Engineer: The target is ribonuclease P/MRP protein subunit POP5 from Hypocreales.

Target sequence: MVRIKERYLLVNIVYPPEATSRASSKVPDLVVHRQPTIERLTPQALLKAIRTEAALLFGDYGAGALEGHLTVKYLSLATSTFILRCSRAHYQILWASLTFMDRVPVKDGRPCIFRVVRRSLI

Starting minibinder: DSELVRMLGEAAVIFAQTMARIEELILGQDDDTGDERDYQISRLIRIERYMFRLAAMIEEEANQ

The two are predicted to dock like this:
Amino acid sequence: MVRIKERYLLVNIVYPPEATSRASSKVPDLVVHRQPTIERLTPQALLKAIRTEAALLFGDYGAGALEGHLTVKYLSLATSTFILRCSRAHYQILWASLTFMDRVPVKDGRPCIFRVVRRSLI
Amino acid sequence: DSELVRMLGEAAVIFAQTMARIEELILGQDDDTGDERDYQISRLIRIERYMFRLAAMIEEEANQ
Repeated sequence: MVRIKERYLLVNIVYPPEATSRASSKVPDLVVHRQPTIERLTPQALLKAIRTEAALLFGDYGAGALEGHLTVKYLSLATSTFILRCSRAHYQILWASLTFMDRVPVKDGRPCIFRVVRRSLI
Repeated sequence: DSELVRMLGEAAVIFAQTMARIEELILGQDDDTGDERDYQISRLIRIERYMFRLAAMIEEEANQ
């Protein structure tokens, strides 16, 4: 019996200090007035955004590579953390896609980076 | 020092310990994905939900 080798990624969502600034807020003010108070990042929306970025970076190859076996195991904006499971063969494509994403993938999402937690060398 | 606040503090410790364990399992580059990763993630989700309920109860108490 042969099993697909899978890899888990622990990802932190990191916001710059000015992401909460009100100084540049004309568009965000309008959105905040109508926006539900709960951030609505769903596992489905996260996966769609990641696959879209993979397609931008790697074309059809990247989109196809992340089409299967990519699962959200944990997602919480309250803890600024999510955990993904992917095939080990496509880990690098997934990591690159996350690296180039620069917003929470929702309507009017906050600027951020997605930092994959890695082993400390010290 | 209400009992709810104490319970939330204890839950936060367990949450942190569970997250640290998940990080260790992920960083071990373990090719055997076994049930242990999924068990700890499921445990994390339950602890977080419990913490949200405690926080809501504390907030409700403060508003009375």

Analyst: All structures and binding outcomes here are predictions from modeled interfaces, not measurements.

Engineer: What does Glu23Arg/Gln29Tyr do, in the binder's first helix and connecting loop?

Analyst: The mutant ranks higher and becomes the running best. Arg23 rests on target Leu10 and Val117, as glutamate does, while position 29 trades a faint touch on target Arg7 for one on Arg119. These contacts don't explain the gain.

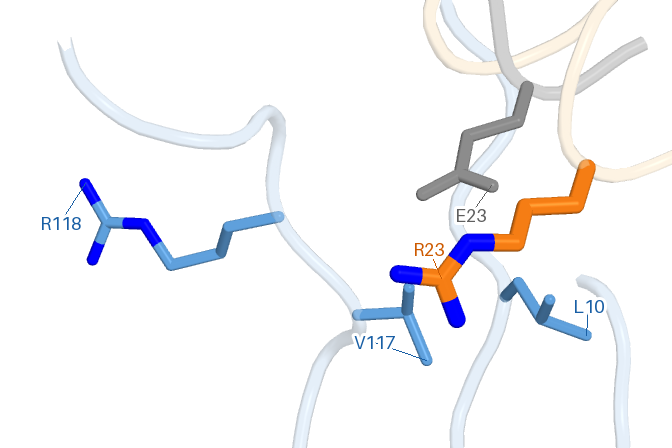
Glu23Arg beside target Leu10, Val117 and Arg118, with the old side chain gray, the new orange and the target blue. Throughout, dashed lines are the polar contacts of just the one model drawn; some don't hold up in repeat predictions, and the text doesn't count them.

Engineer: And Arg37Ile, in the second helix?

Analyst: It is predicted to bind better and is carried forward. Both side chains lie against target Tyr8, but binder Gly34 now adds a backbone hydrogen bond to that tyrosine. A compact hydrocarbon probably suits the ring better than a flexible, charged chain.

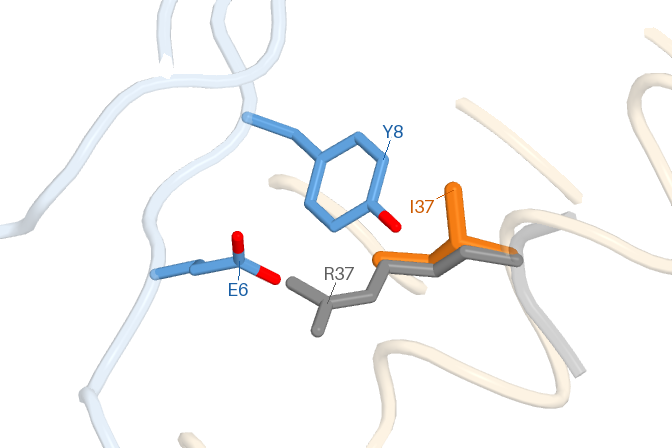
Arg37Ile with target Glu6 and Tyr8.

Engineer: What about Asp38Ile next door?

Analyst: That ranks lower. Aspartate hydrogen-bonds to target Tyr8 and forms salt bridges with Lys73 and Arg85. Isoleucine only leans on Tyr8 and Lys73, and binder Gly34's bond disappears. New packing from the first helix apparently cannot compensate.

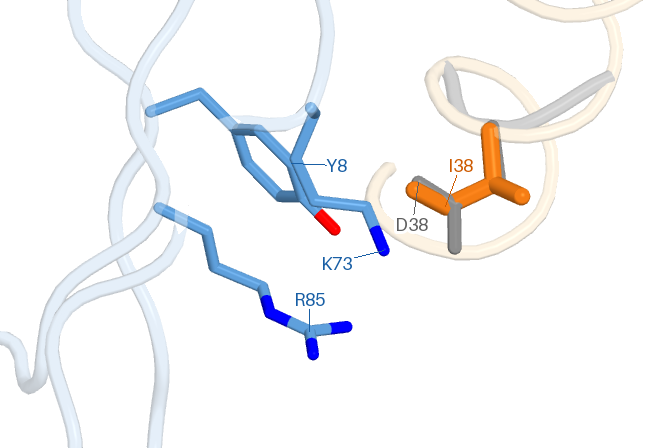
Asp38Ile with target Tyr8, Lys73 and Arg85, the old binder overlaid on the new pose.

Engineer: How does Ile22Phe/Asp38Ala fare?

Analyst: Far lower in the ranking, with no reliable placement on the target. Alanine cannot make aspartate's polar bonds, and phenylalanine adds bulk where the first helix grazes target Ile83. Either could contribute.

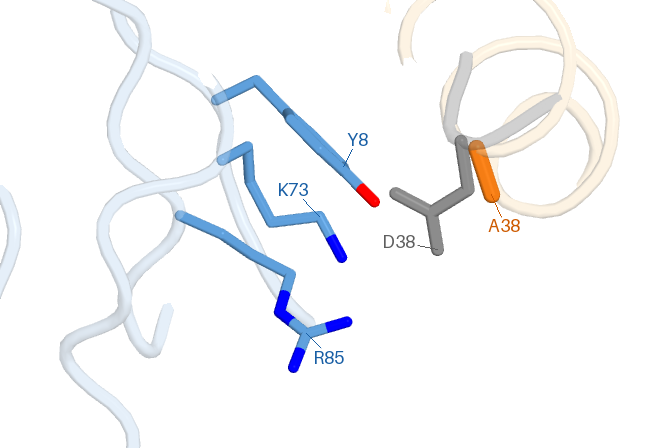
Asp38Ala with target Tyr8, Lys73 and Arg85, the mutant overlaid on the earlier pose.

Engineer: Suppose the loop regains its glutamine, in Asp1Ser/Tyr29Gln?

Analyst: Predicted binding is better, making this the running best. Tyr29 sits against target Arg119, whereas Gln29 nestles against Arg7 and Tyr8 and hydrogen-bonds to Tyr8's backbone. Binder Ile26 also gains contact with target Leu10. Position 1 makes no lasting contact, so glutamine is the likelier cause, though it isn't isolated.

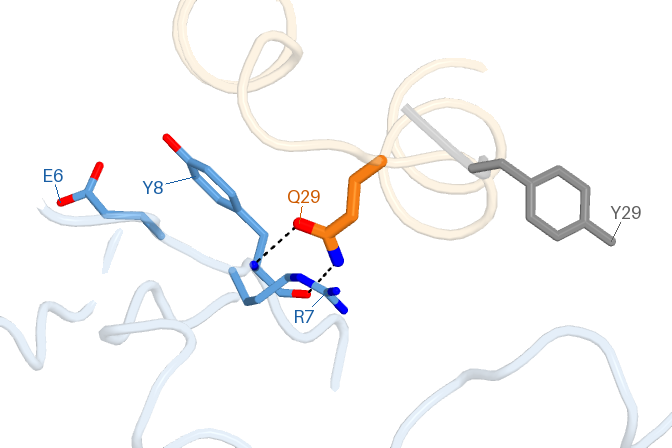
Tyr29Gln with target Glu6, Arg7 and Tyr8, the old binder overlaid on the new pose.

Engineer: What comes of Ile41Leu/Phe52Tyr, both in the second helix?

Analyst: A lower rank. Leu41 keeps target Lys73 and Ile83 but exchanges Tyr8 for Tyr74, and Tyr52 gives up phenylalanine's contact with Ala78. Binder Glu48 also loses its hydrogen bond to target Ser76, so modest shape changes may unsettle neighbors.

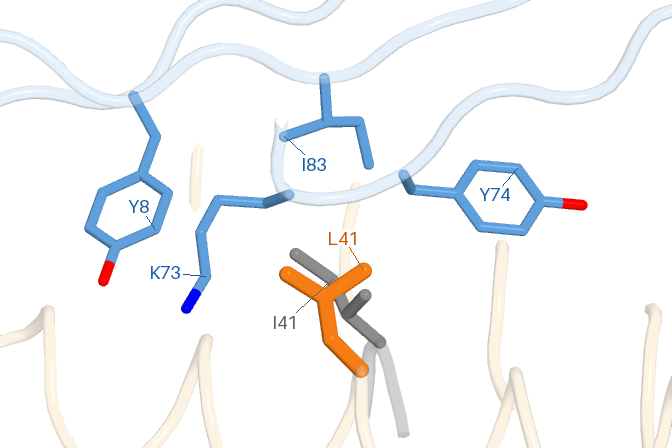
Ile41Leu with target Tyr8, Lys73, Tyr74 and Ile83.

Engineer: And Ile26Thr/Gly28Lys, late in the first helix?

Analyst: It is predicted to bind worse. Ile26 covers target Tyr8 and Leu10, which the smaller, polar threonine hardly reaches. Position 28 only skims target Arg119 either way, and binder Asp38 loses its salt bridge to Arg85. Thinner hydrophobic packing is a plausible cause.

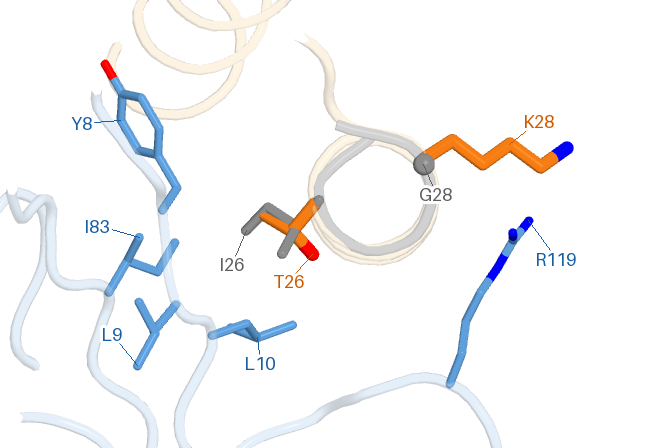
Ile26Thr/Gly28Lys with target Tyr8, Leu10, Ile83 and Arg119.

Engineer: What about Ser42Gly/Phe52Asn in the second helix?

Analyst: The rank is essentially unchanged, and the running best stays. Position 42 has no stable target contact in either form. Asn52 lets go of target Ala78, suggesting that this contact matters little.

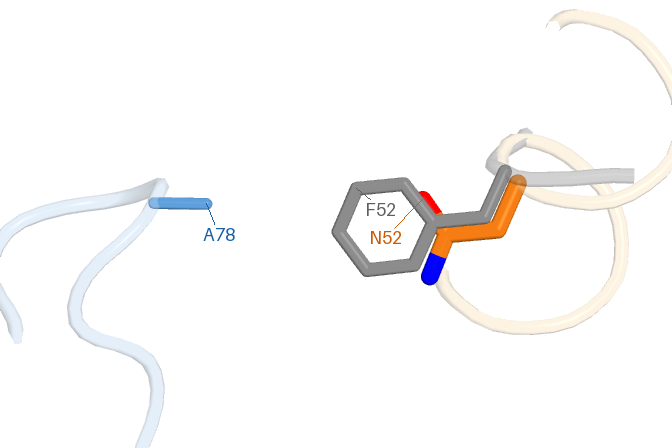
Phe52Asn with target Ala78.

Engineer: Where does Met19Ser/Gln29Arg land?

Analyst: Much lower. Ser19, in the first helix, drops methionine's light contacts with target Leu10, Tyr74 and Thr81. Arg29 forfeits the backbone bond to Tyr8 and approaches target Arg119, where like charges may repel. The two effects can't be separated.

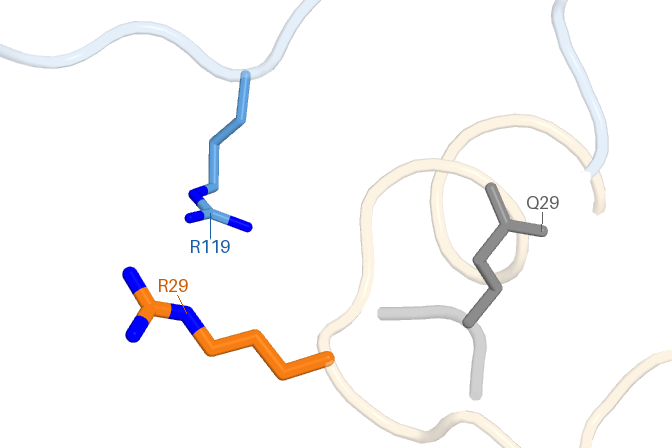
Gln29Arg with target Arg119, the old binder overlaid on the new pose.

Engineer: And Gln29Phe alone?

Analyst: Predicted binding is worse. Like tyrosine, the ring settles on target Arg119, abandoning Arg7 and Tyr8, and binder Asp31 slips off target Lys5. This single replacement supports the idea that glutamine's amide anchors the loop.

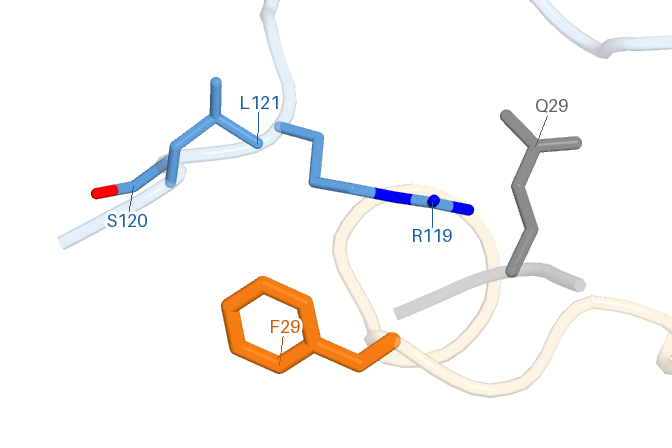
Gln29Phe with target Arg119, Ser120 and Leu121, the old binder overlaid on the new pose.

Engineer: How about Ile22Leu/Gln29Val?

Analyst: This mutant ranks lower. Leu22 brushes target Ile83 just as isoleucine does, but Val29 finds no regular partner. Binder Gly34's bond to target Tyr8 and Asp31's contact with Lys5 vanish, consistent with an unanchored loop.

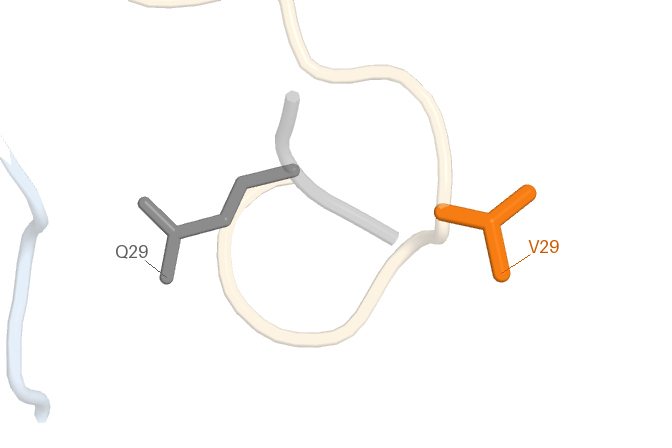
Gln29Val, the old binder overlaid on the new pose, with no target residue near enough to draw.

Engineer: What happens with Ile37Leu/Glu48Ala?

Analyst: It is predicted to bind far worse. Leu37 still meets target Tyr8. Further along the second helix, Glu48 lies against target Tyr74 and hydrogen-bonds to it and Ser76, and alanine does none of this. That loss probably dominates, though leucine may contribute.

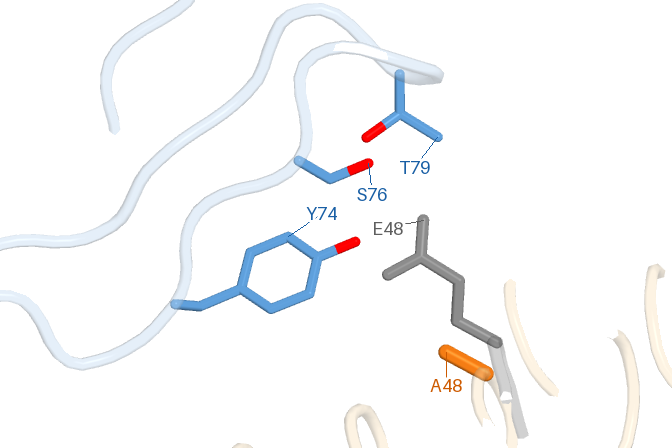
Glu48Ala with target Tyr74, Ser76 and Thr79.

Engineer: And Ile22Met/Ile45Leu, one in each helix?

Analyst: The rank falls sharply. Met22 presses more fully on target Ile83, and Leu45 keeps isoleucine's contact with Tyr74. Binder Phe15 and Arg23 lose target Thr79 and Val117 respectively, but the contacts don't account for so large a drop.

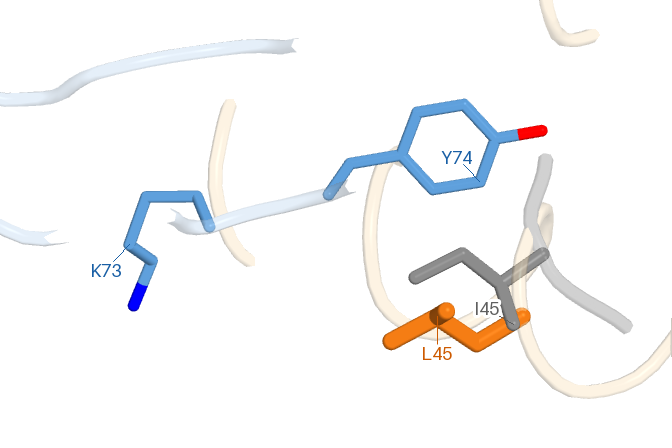
Ile45Leu with target Lys73 and Tyr74.

Engineer: What does Gly34Pro do at the start of the second helix?

Analyst: It ranks lower. Glycine's backbone hydrogen bond to target Tyr8 gives way to simple packing, and binder Asp38 stops packing there. Proline is rigid and lacks a backbone NH, either of which could cost that bond.

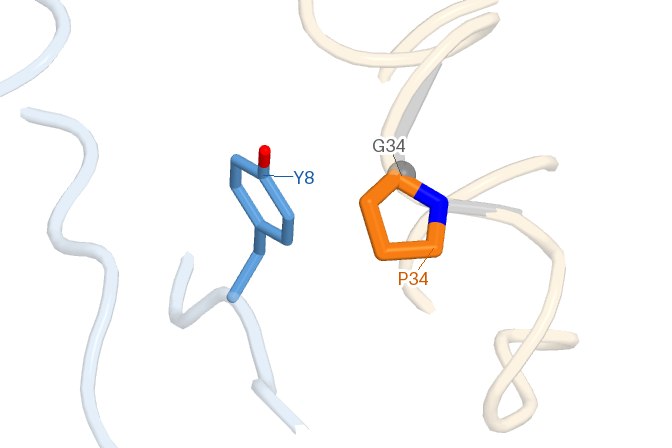
Gly34Pro with target Tyr8.

Engineer: What about Ile26Leu/Glu48Arg?

Analyst: Predicted binding is much worse, and no trustworthy pose emerges. Arginine reverses the charge facing target Tyr74 and Ser76 and cannot accept hydrogen bonds as glutamate does. Leucine also reshapes the side chain over Tyr8 and Leu10, so the cause is uncertain.

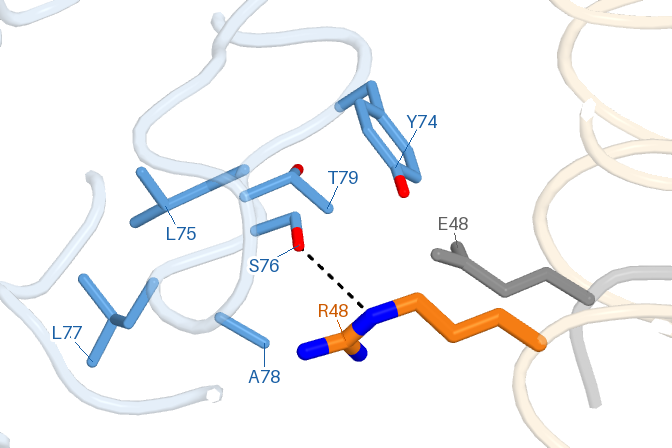
Glu48Arg with target Tyr74, Ser76, Ala78 and Thr79.

Engineer: And swapping the acids, Asp38Glu/Glu48Asp?

Analyst: That ranks lower. Glu38 preserves the links to target Tyr8, Lys73 and Arg85, though binder Gly34's bond is lost. The shorter Asp48 still hydrogen-bonds to target Tyr74 but loses the packing and the bond to Ser76. Length seems to matter alongside charge.

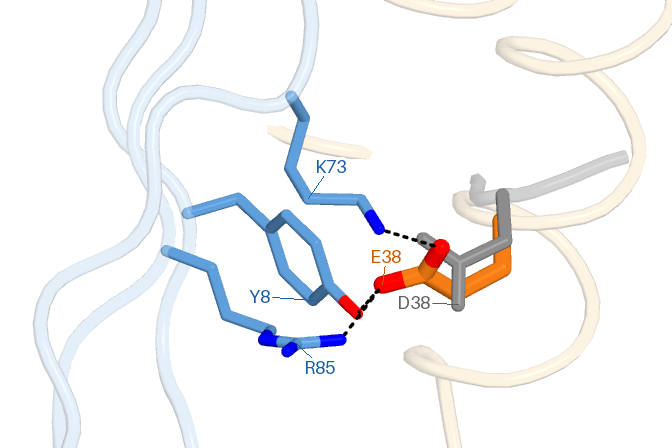
Asp38Glu with target Tyr8, Lys73 and Arg85.

Engineer: How does Arg23Phe/Asp31Trp compare?

Analyst: It is predicted to bind far worse. Phe23 retains target Val117 but loses Leu10, and Trp31, in the loop, moves from target Lys5 to Arg3. Binder Leu27 and Ile41 lose Val117 and Tyr8 respectively. Bulky rings may disturb the fit, and losing an acid beside basic target residues could add to that.

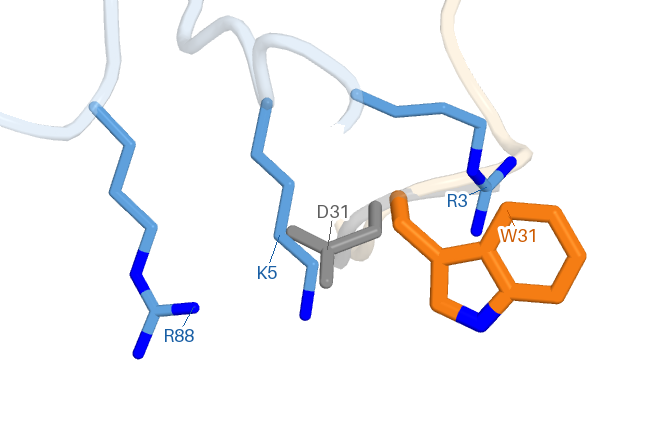
Asp31Trp with target Arg3, Lys5 and Arg88.

Engineer: And Ile26Met?

Analyst: It ranks lower. Methionine reaches target Leu9 and Ile83 as well as Tyr8 and Leu10, but binder Arg23 loses Leu10 and Leu27 loses Val117. The longer chain appears to gain contacts at its neighbors' expense.

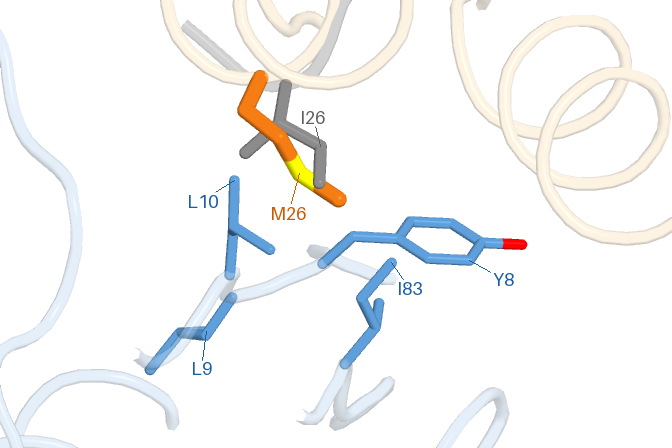
Ile26Met with target Tyr8, Leu9, Leu10 and Ile83.

Engineer: Which design is best overall?

Analyst: The one carrying Asp1Ser/Glu23Arg/Arg37Ile, with Gln29 restored. It ranks far above the start, and its predicted interface is confident.

Final sequence: SSELVRMLGEAAVIFAQTMARIRELILGQDDDTGDEIDYQISRLIRIERYMFRLAAMIEEEANQ

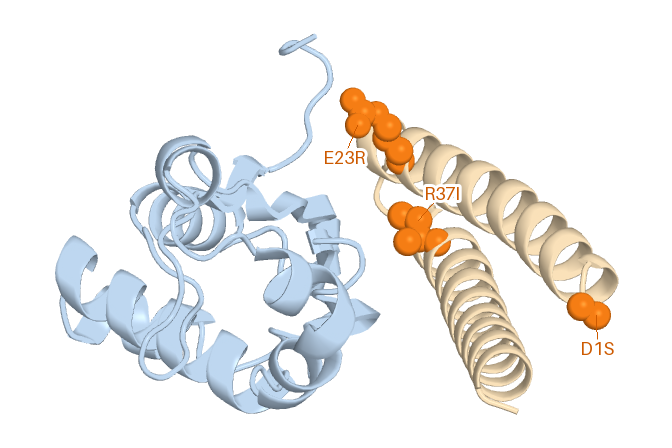
The final complex, target pale blue and binder pale orange, with side chains that differ from the start as orange spheres.

Engineer: What does this target want from a binder?

Analyst: The predictions favor surrounding target Tyr8 with compact hydrophobes, binder Ile26, Ile37 and Ile41, plus hydrogen bonds from Gln29, the Gly34 backbone and Asp38. They favor two acids of suitable length: Asp38 for target Lys73 and Arg85, and Glu48 for Tyr74 and Ser76. Binder Leu44 and Ile45 cover target Tyr74, Arg23 lies on Leu10 and Val117, and Leu27 spans Val117 to Arg119. Binder Phe52 looks dispensable.

They disfavor removing either acid, replacing Gln29 with a hydrophobic or positive side chain, and putting proline at 34 or methionine at 26. Rings at 23 and 31, and swapping isoleucine for leucine, look risky, though those appear only in paired replacements. Extra contacts alone do not ensure better predicted binding.